The target is a YlmC/YmxH family sporulation protein from Thermoactinomycetaceae.

Target sequence: MRWSEFAEKECIDLVNGERLGNFLHADLTFHPQTGKIESILIPVGSSWFKKKSRQIELSWRLVKKVGPEMVIISTAEQKG

Starting minibinder sequence: SPPKYRLILRTNKGREYEFASNDAEELIEAARRLVKKGEPPVSIDVEVADPQEDLEVMLSLLAATILINIKAGYPPARIKQ

In silico complex, binder last:
Amino acid sequence: MRWSEFAEKECIDLVNGERLGNFLHADLTFHPQTGKIESILIPVGSSWFKKKSRQIELSWRLVKKVGPEMVIISTAEQKG
Amino acid sequence: SPPKYRLILRTNKGREYEFASNDAEELIEAARRLVKKGEPPVSIDVEVADPQEDLEVMLSLLAATILINIKAGYPPARIKQ
């Protein structure tokens, strides 16, 4: 699966039952010395009149499942 | 078995490169070689066999390729959308 395909999927938070949007305009955060990925910044909502008003920071570790149409996250983190 | 990871790069000269390996570090080194010869990537895409298992690797390849440009004094590559 390419990132370009992954990024189009809808992100669903199981804990809150909330649709968070997709990753098409997401930013990545990483450690500048090592390049180790930390989190994905997802813009909240899109609007004809908004460029970017708020971002949700998600650790990549919160991803539980990658499906054909959606990415499932849980804000109640599972380690391992 | 087929390679787990692919790095798809379009460069400042309009060329497209695809590198494939089971070792993500080999892909990062391929991007470094392009930058060293003055052909930095301007667009990145990454493919992994199973994003359920390899999400960290997918994201780390994107980040590493962006950092390579910055450390060499080039504009960061853009992630393909």

Every structure and binding outcome below was predicted by computation, and none was measured.

## Mutant 1: S60->N, Q81->N

S60, in the binder's second helix, only grazed target I37. The binder's C-terminal Q81 lay against target L24 and hydrogen-bonded to its backbone.

The mutant was a better predicted binder than the start and became the working design. N81 kept both contacts, while N60 formed a hydrogen bond to the backbone of target I37. The longer reach of asparagine may explain the gain, though neither substitution was tested alone.

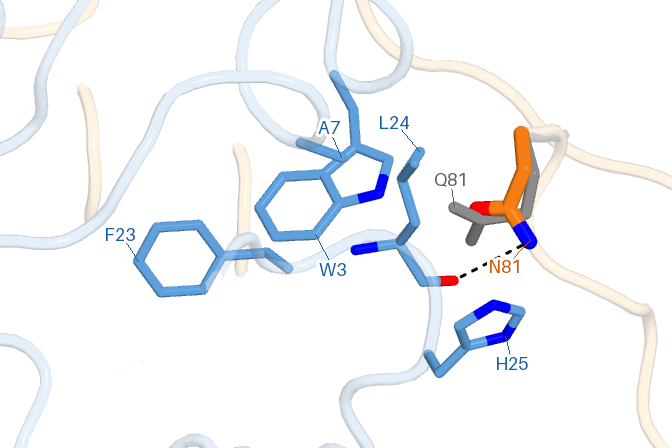
Q81->N near target W3, L24 and H25, with the old side chain in gray, the new one in orange and target residues in blue. The close-ups each come from a single predicted structure, whose polar contacts are dashed; the text counts only contacts that most of the models share.

## Mutant 2: E47->K, P51->A, L59->H

E47, in the binder's third strand, rested against target M1 and R2. In the second helix, P51 touched target M1 and V66, and L59 sat among target W3, I37, I40 and W60.

This mutant scored far below the working design, with no reliable bound structure. Polar histidine may have suited that hydrophobic pocket badly, and lysine may have repelled target R2.

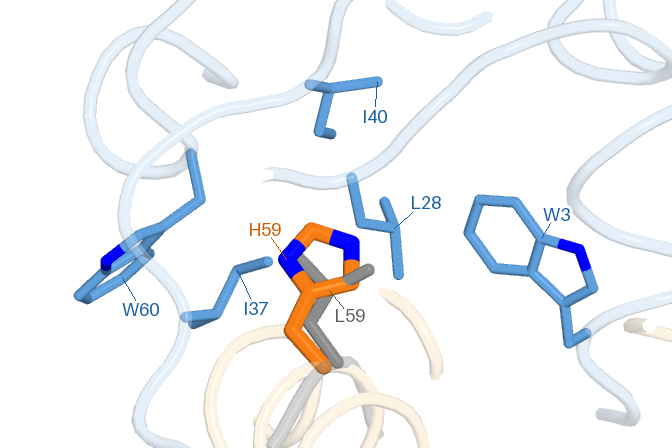
L59->H laid onto the earlier design's pose, among target W3, I37, I40 and W60.

## Mutant 3: D45->I, A64->S

D45, in the third strand, touched target R2 and hydrogen-bonded to the backbone of target W3 and S4, as well as to the S4 side chain. Helical A64 brushed target G35.

The pair ranked much lower. S64 gained a hydrogen bond to the backbone of target G35, and binder E47 a salt bridge to R2, but I45 kept only its packing on R2. Losing the aspartate's hydrogen bonds probably outweighed those gains.

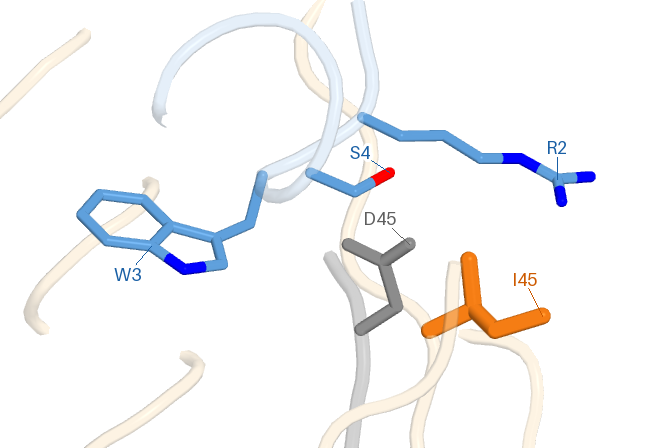
D45->I beside target R2, W3 and S4.

## Mutant 4: V48->Y, P51->R, L55->I

V48, in the third strand, shared a backbone hydrogen bond with target M1. P51 touched target M1 and V66, and helical L55 packed against target F6 and V63.

The result was a much poorer predicted binder. Y48 kept the backbone bond and leaned on M1, but R51 found no stable partner and I55 only skimmed the target. Binder Q52 also lost its hold on target K65 and V66. This end of the helix seemed to have loosened.

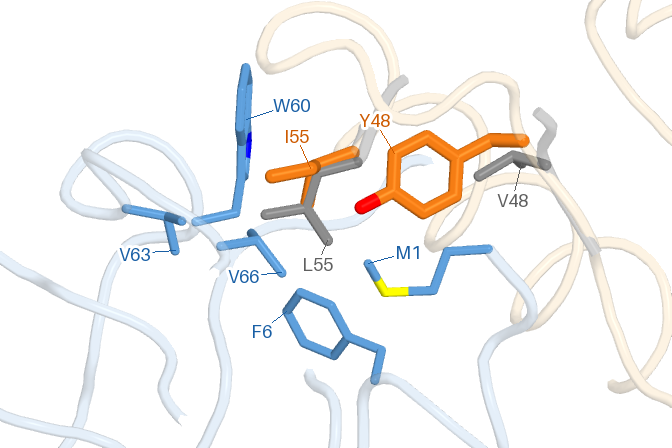
L55->I and V48->Y with target M1, F6, V63 and V66.

## Mutant 5: E47->Y, N60->L

E47 lay along target M1 and R2, and N60 hydrogen-bonded to the backbone of target I37.

The mutant fell far below the working design. Y47 retained the packing, but L60 made only glancing contact with target G35 and I37. Leucine's side chain cannot hydrogen-bond, and tyrosine removed a negative charge near R2, so either could have been costly.

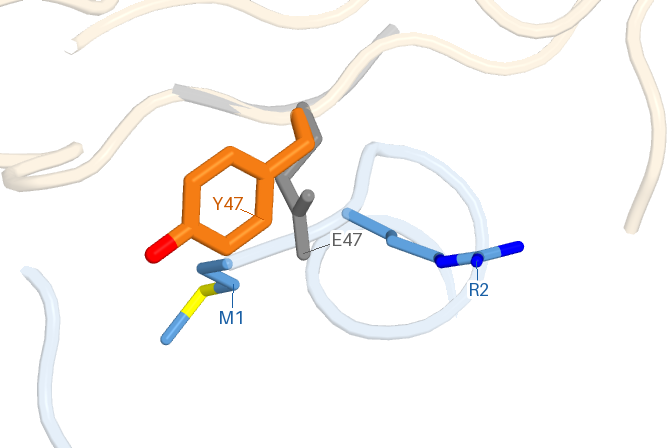
E47->Y next to target M1 and R2.

## Mutant 6: I8->Y, V48->F

I8, in the binder's first strand, touched target R2, while V48 bonded to target M1 through the backbone.

These substitutions ranked far lower. Both contacts survived, and binder D45 gained a salt bridge to R2, although binder P51 came away from target V66. Such small changes hardly explain the drop; the two rings may have crowded the binder's own fold.

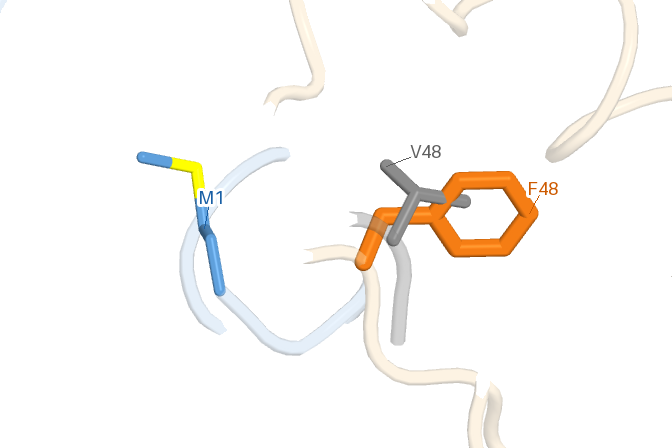
V48->F beside target M1.

## Mutant 7: M58->G, L67->K

Both positions were in the second helix, where M58 packed against target W3 and L67 against target F30 and P32.

The mutant was a far poorer predicted binder and could not be placed on the target with confidence. Glycine removes side-chain packing and tends to destabilize helices, while lysine brought charge to a nonpolar patch. Either might have been enough.

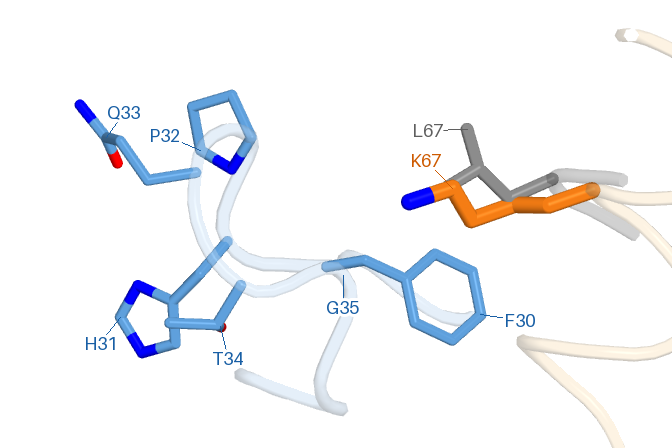
L67->K near target F30, P32 and G35.

## Mutant 8: Q52->E, L59->V

Q52, early in the second helix, hydrogen-bonded to the backbone of target K64 and V66 and lay against K65. L59 occupied the pocket lined by target W3, I37, I40 and W60.

This pair scored far lower, and no dependable complex emerged. Unlike glutamine, charged glutamate cannot donate a side-chain hydrogen bond, and valine may have been too short to fill the pocket.

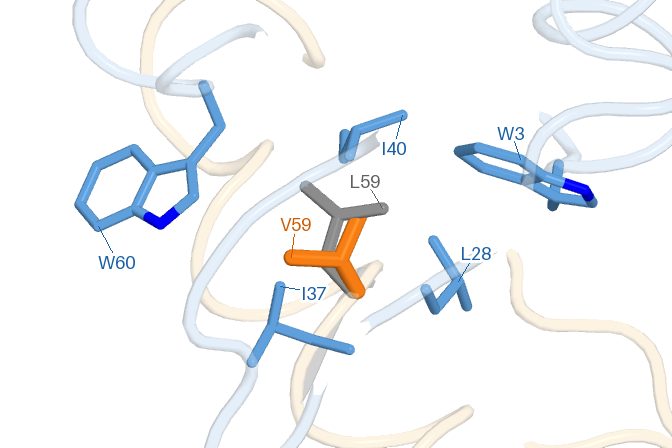
L59->V among target W3, I37, I40 and W60.

## Mutant 9: V48->L, N60->P, N81->D

Each of these binder residues hydrogen-bonded to the target's backbone: V48 at M1, N60 at I37 and N81 at L24.

The mutant ranked far below the working design, and its placement was uncertain. Proline in mid-helix was a natural suspect, since it disrupts the helix's own hydrogen bonds, but the other substitutions may have contributed.

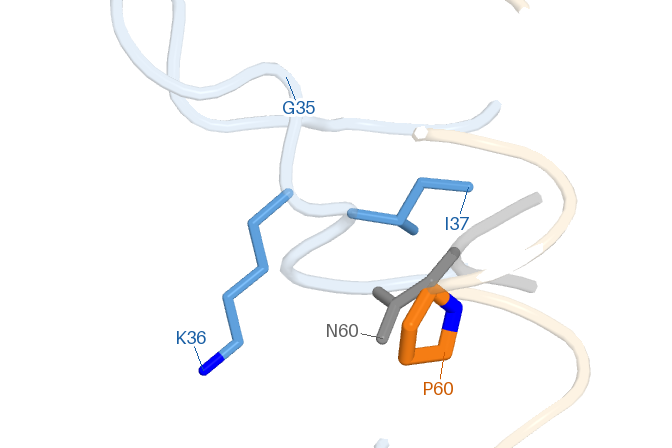
N60->P beside target G35, K36 and I37.

## Mutant 10: D45->H, E47->V, Q52->D

D45 and E47 lined target residues M1 to S4, and Q52 held the backbone of target K64 and V66.

A much poorer predicted binder resulted, without a trustworthy pose. Two negative charges were removed from around target R2, and the short aspartate at 52 probably could not reproduce glutamine's hydrogen bonds.

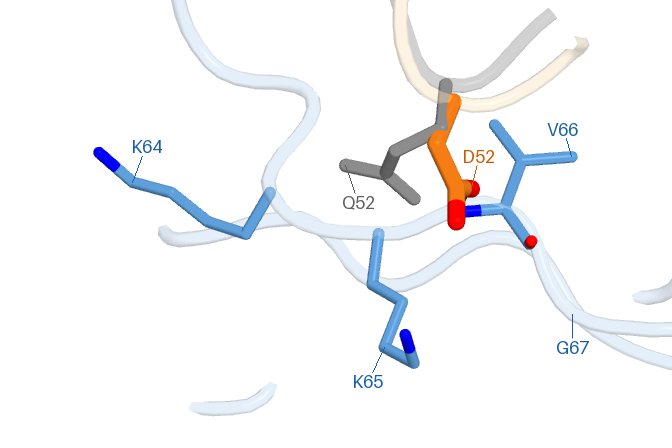
Q52->D alongside target K64, K65 and V66.

## Mutant 11: A63->Q

A63, in the second helix, sat against the ring of target F30.

This single substitution scored far below the working design. Q63 still touched F30, but binder L62 and I79 both lost target L28, and binder N81 lost its hydrogen bond to target L24. Glutamine was probably too large for the space and disturbed the neighboring packing.

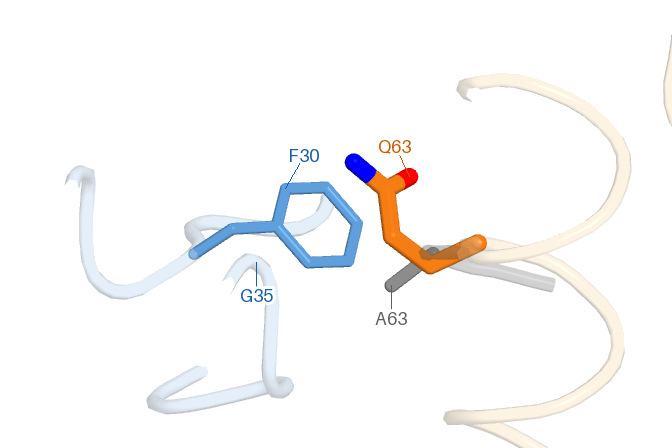
A63->Q beside target F30 and G35.

## Mutant 12: I79->L

I79, in the binder's C-terminal loop, packed against target W3 and L28.

The mutant ranked far higher and became the working design. L79 had the same partners, but binder K80 now hydrogen-bonded through its backbone to target W3, and binder N60 packed against target I37. Leucine branches one carbon farther from the backbone than isoleucine, which may have let the tail settle more closely.

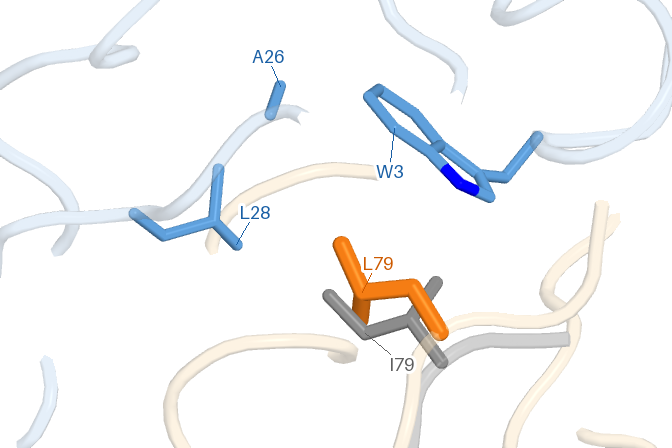
I79->L with target W3, A26 and L28.

## Mutant 13: L62->F

L62 met target W3 and L28 from the second helix.

With phenylalanine there, the design was a far poorer predicted binder. F62 kept both partners, yet contacts broke on either side: binder L59 lost target W60, binder L67 lost target P32, and binder K71 lost its hydrogen bond to the backbone of target Q33. The rigid ring may have propped the helix away.

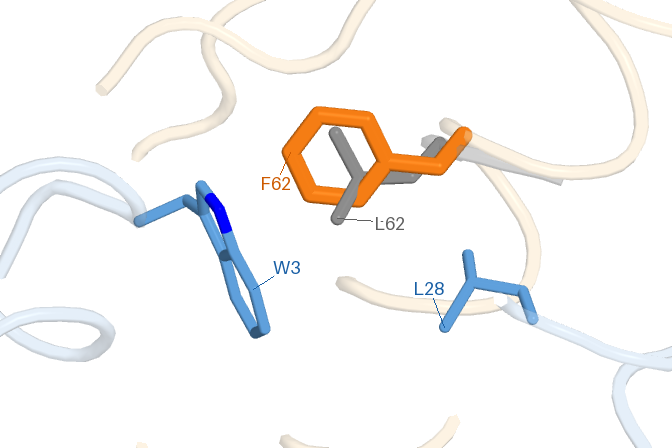
L62->F against target W3 and L28.

## Mutant 14: D45->S, K80->T, N81->Y

D45 hydrogen-bonded to target W3 and S4. In the binder's tail, the backbone of K80 bonded to target W3, and N81 held target L24.

The three together scored far lower and gave no credible bound arrangement. Serine may have been too short to replace the aspartate's bonds, and tyrosine too bulky for the tail's position.

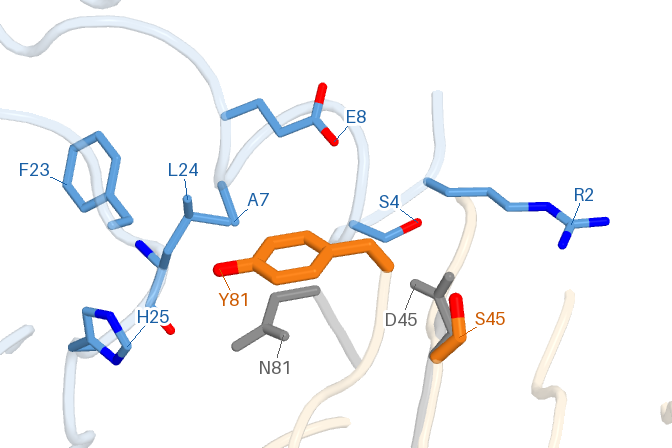
N81->Y and D45->S laid onto the earlier design's pose, near target R2, S4 and L24.

## Mutant 15: V46->S, A63->S, I66->K

V46, in the third strand, shared a backbone hydrogen bond with target W3. Helical A63 and I66 both touched target F30.

This mutant scored above the working design and replaced it. All three contacts remained, while S63 added a hydrogen bond to the backbone of target G35 and K66 a salt bridge to target D27. Serine was apparently small enough to fit where glutamine had not, and lysine's long chain could lie on F30 while reaching the acid. The credit could not be divided among the three.

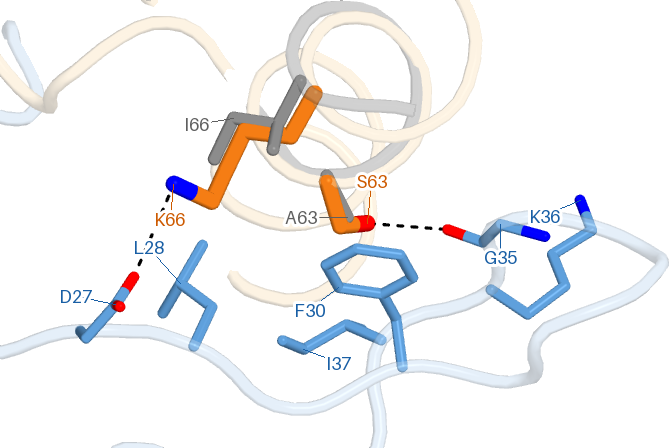
A63->S and I66->K with target D27, F30 and G35.

## Mutant 16: Q52->A, L59->R

Q52 still bonded to the backbone of target K64 and V66, and L59 still filled the pocket between target W3, I37, I40 and W60.

The mutant ranked much lower, with no convincing complex. Alanine gave up the side-chain hydrogen bonds, and arginine would have had to bury a charge among nonpolar residues. Both changes probably hurt.

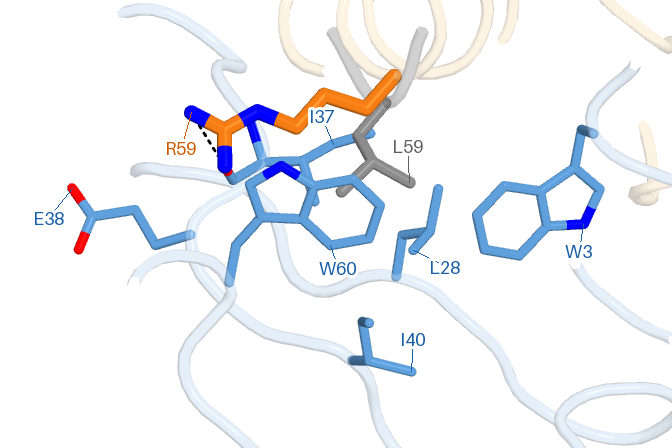
L59->R among target W3, I37, I40 and W60.

## Mutant 17: V48->T

V48 met the target only through its backbone hydrogen bond with target M1.

Threonine made this a far poorer predicted binder, whose position on the target was unresolved. The contacts did not explain this, since threonine has the same backbone and nearly the same shape. Valine may have supported the binder's own hydrophobic packing, which would also fit the low ranks of the mutants carrying tyrosine, phenylalanine or leucine here.

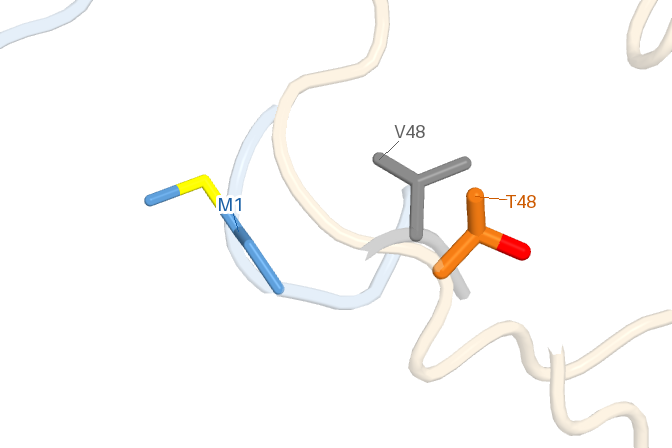
V48->T laid onto the earlier design's pose, beside target M1.

## Mutant 18: L62->M

L62 remained packed against target W3 and L28.

The mutant scored about level with the working design, which was kept. M62 touched the same two residues. Flexible and close to leucine in size, methionine probably adapted to a space that phenylalanine had strained.

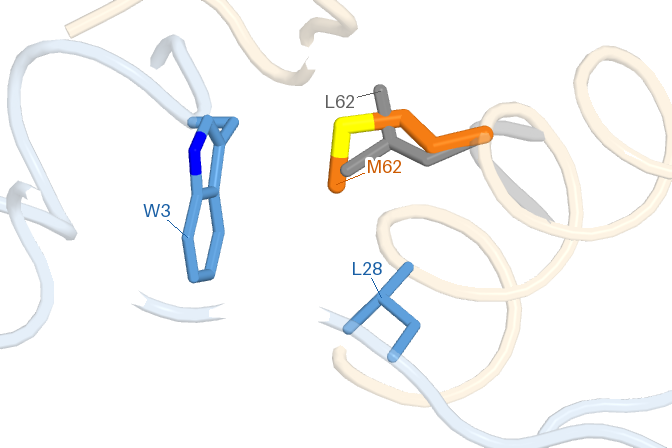
L62->M against target W3 and L28.

## What the predictions favor

Mutant 15 was the best design overall and a far better predicted binder than the start, with a confidently modelled interface. It carried S60->N, Q81->N, I79->L, V46->S, A63->S and I66->K.

Final sequence: SPPKYRLILRTNKGREYEFASNDAEELIEAARRLVKKGEPPVSIDSEVADPQEDLEVMLNLLSATKLINIKAGYPPARLKN

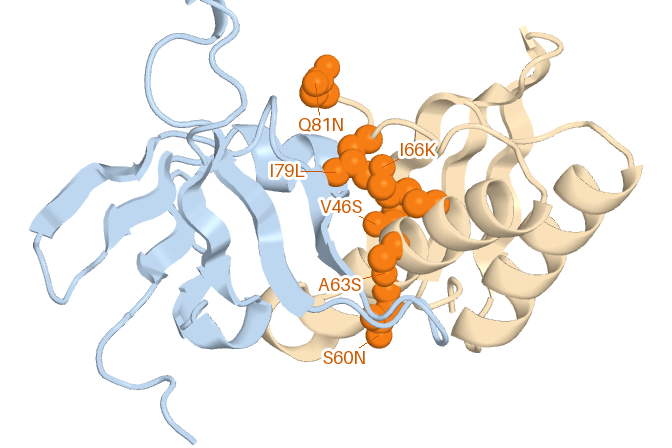
The final complex, with the target in pale blue, the binder in pale orange and side chains that differ from the start as orange spheres.

The predictions favored a binder strand paired with the target's N-terminus through the backbones of positions 46 and 48. Valine was preferred at 48, and the acids D45 and E47 suited the surroundings of target R2 and S4.

Along the binder's helix, they favored medium-sized nonpolar side chains: L55 on target F6 and V63, M58 on W3, L59 in the W3, I37, I40 and W60 pocket, leucine or methionine at 62, and L67 on F30 and P32. In the tail, leucine clearly outranked isoleucine at 79. Around this core, binder Q52, N60, S63 and N81 hydrogen-bonded to the target's backbone, and K66 paired with target D27.

The clearest things to avoid, each tested alone, were threonine at 48, phenylalanine at 62 and glutamine at 63. The predictions also disfavored replacing D45, Q52 or L59 and putting glycine or proline in mid-helix, although those substitutions were only seen alongside others.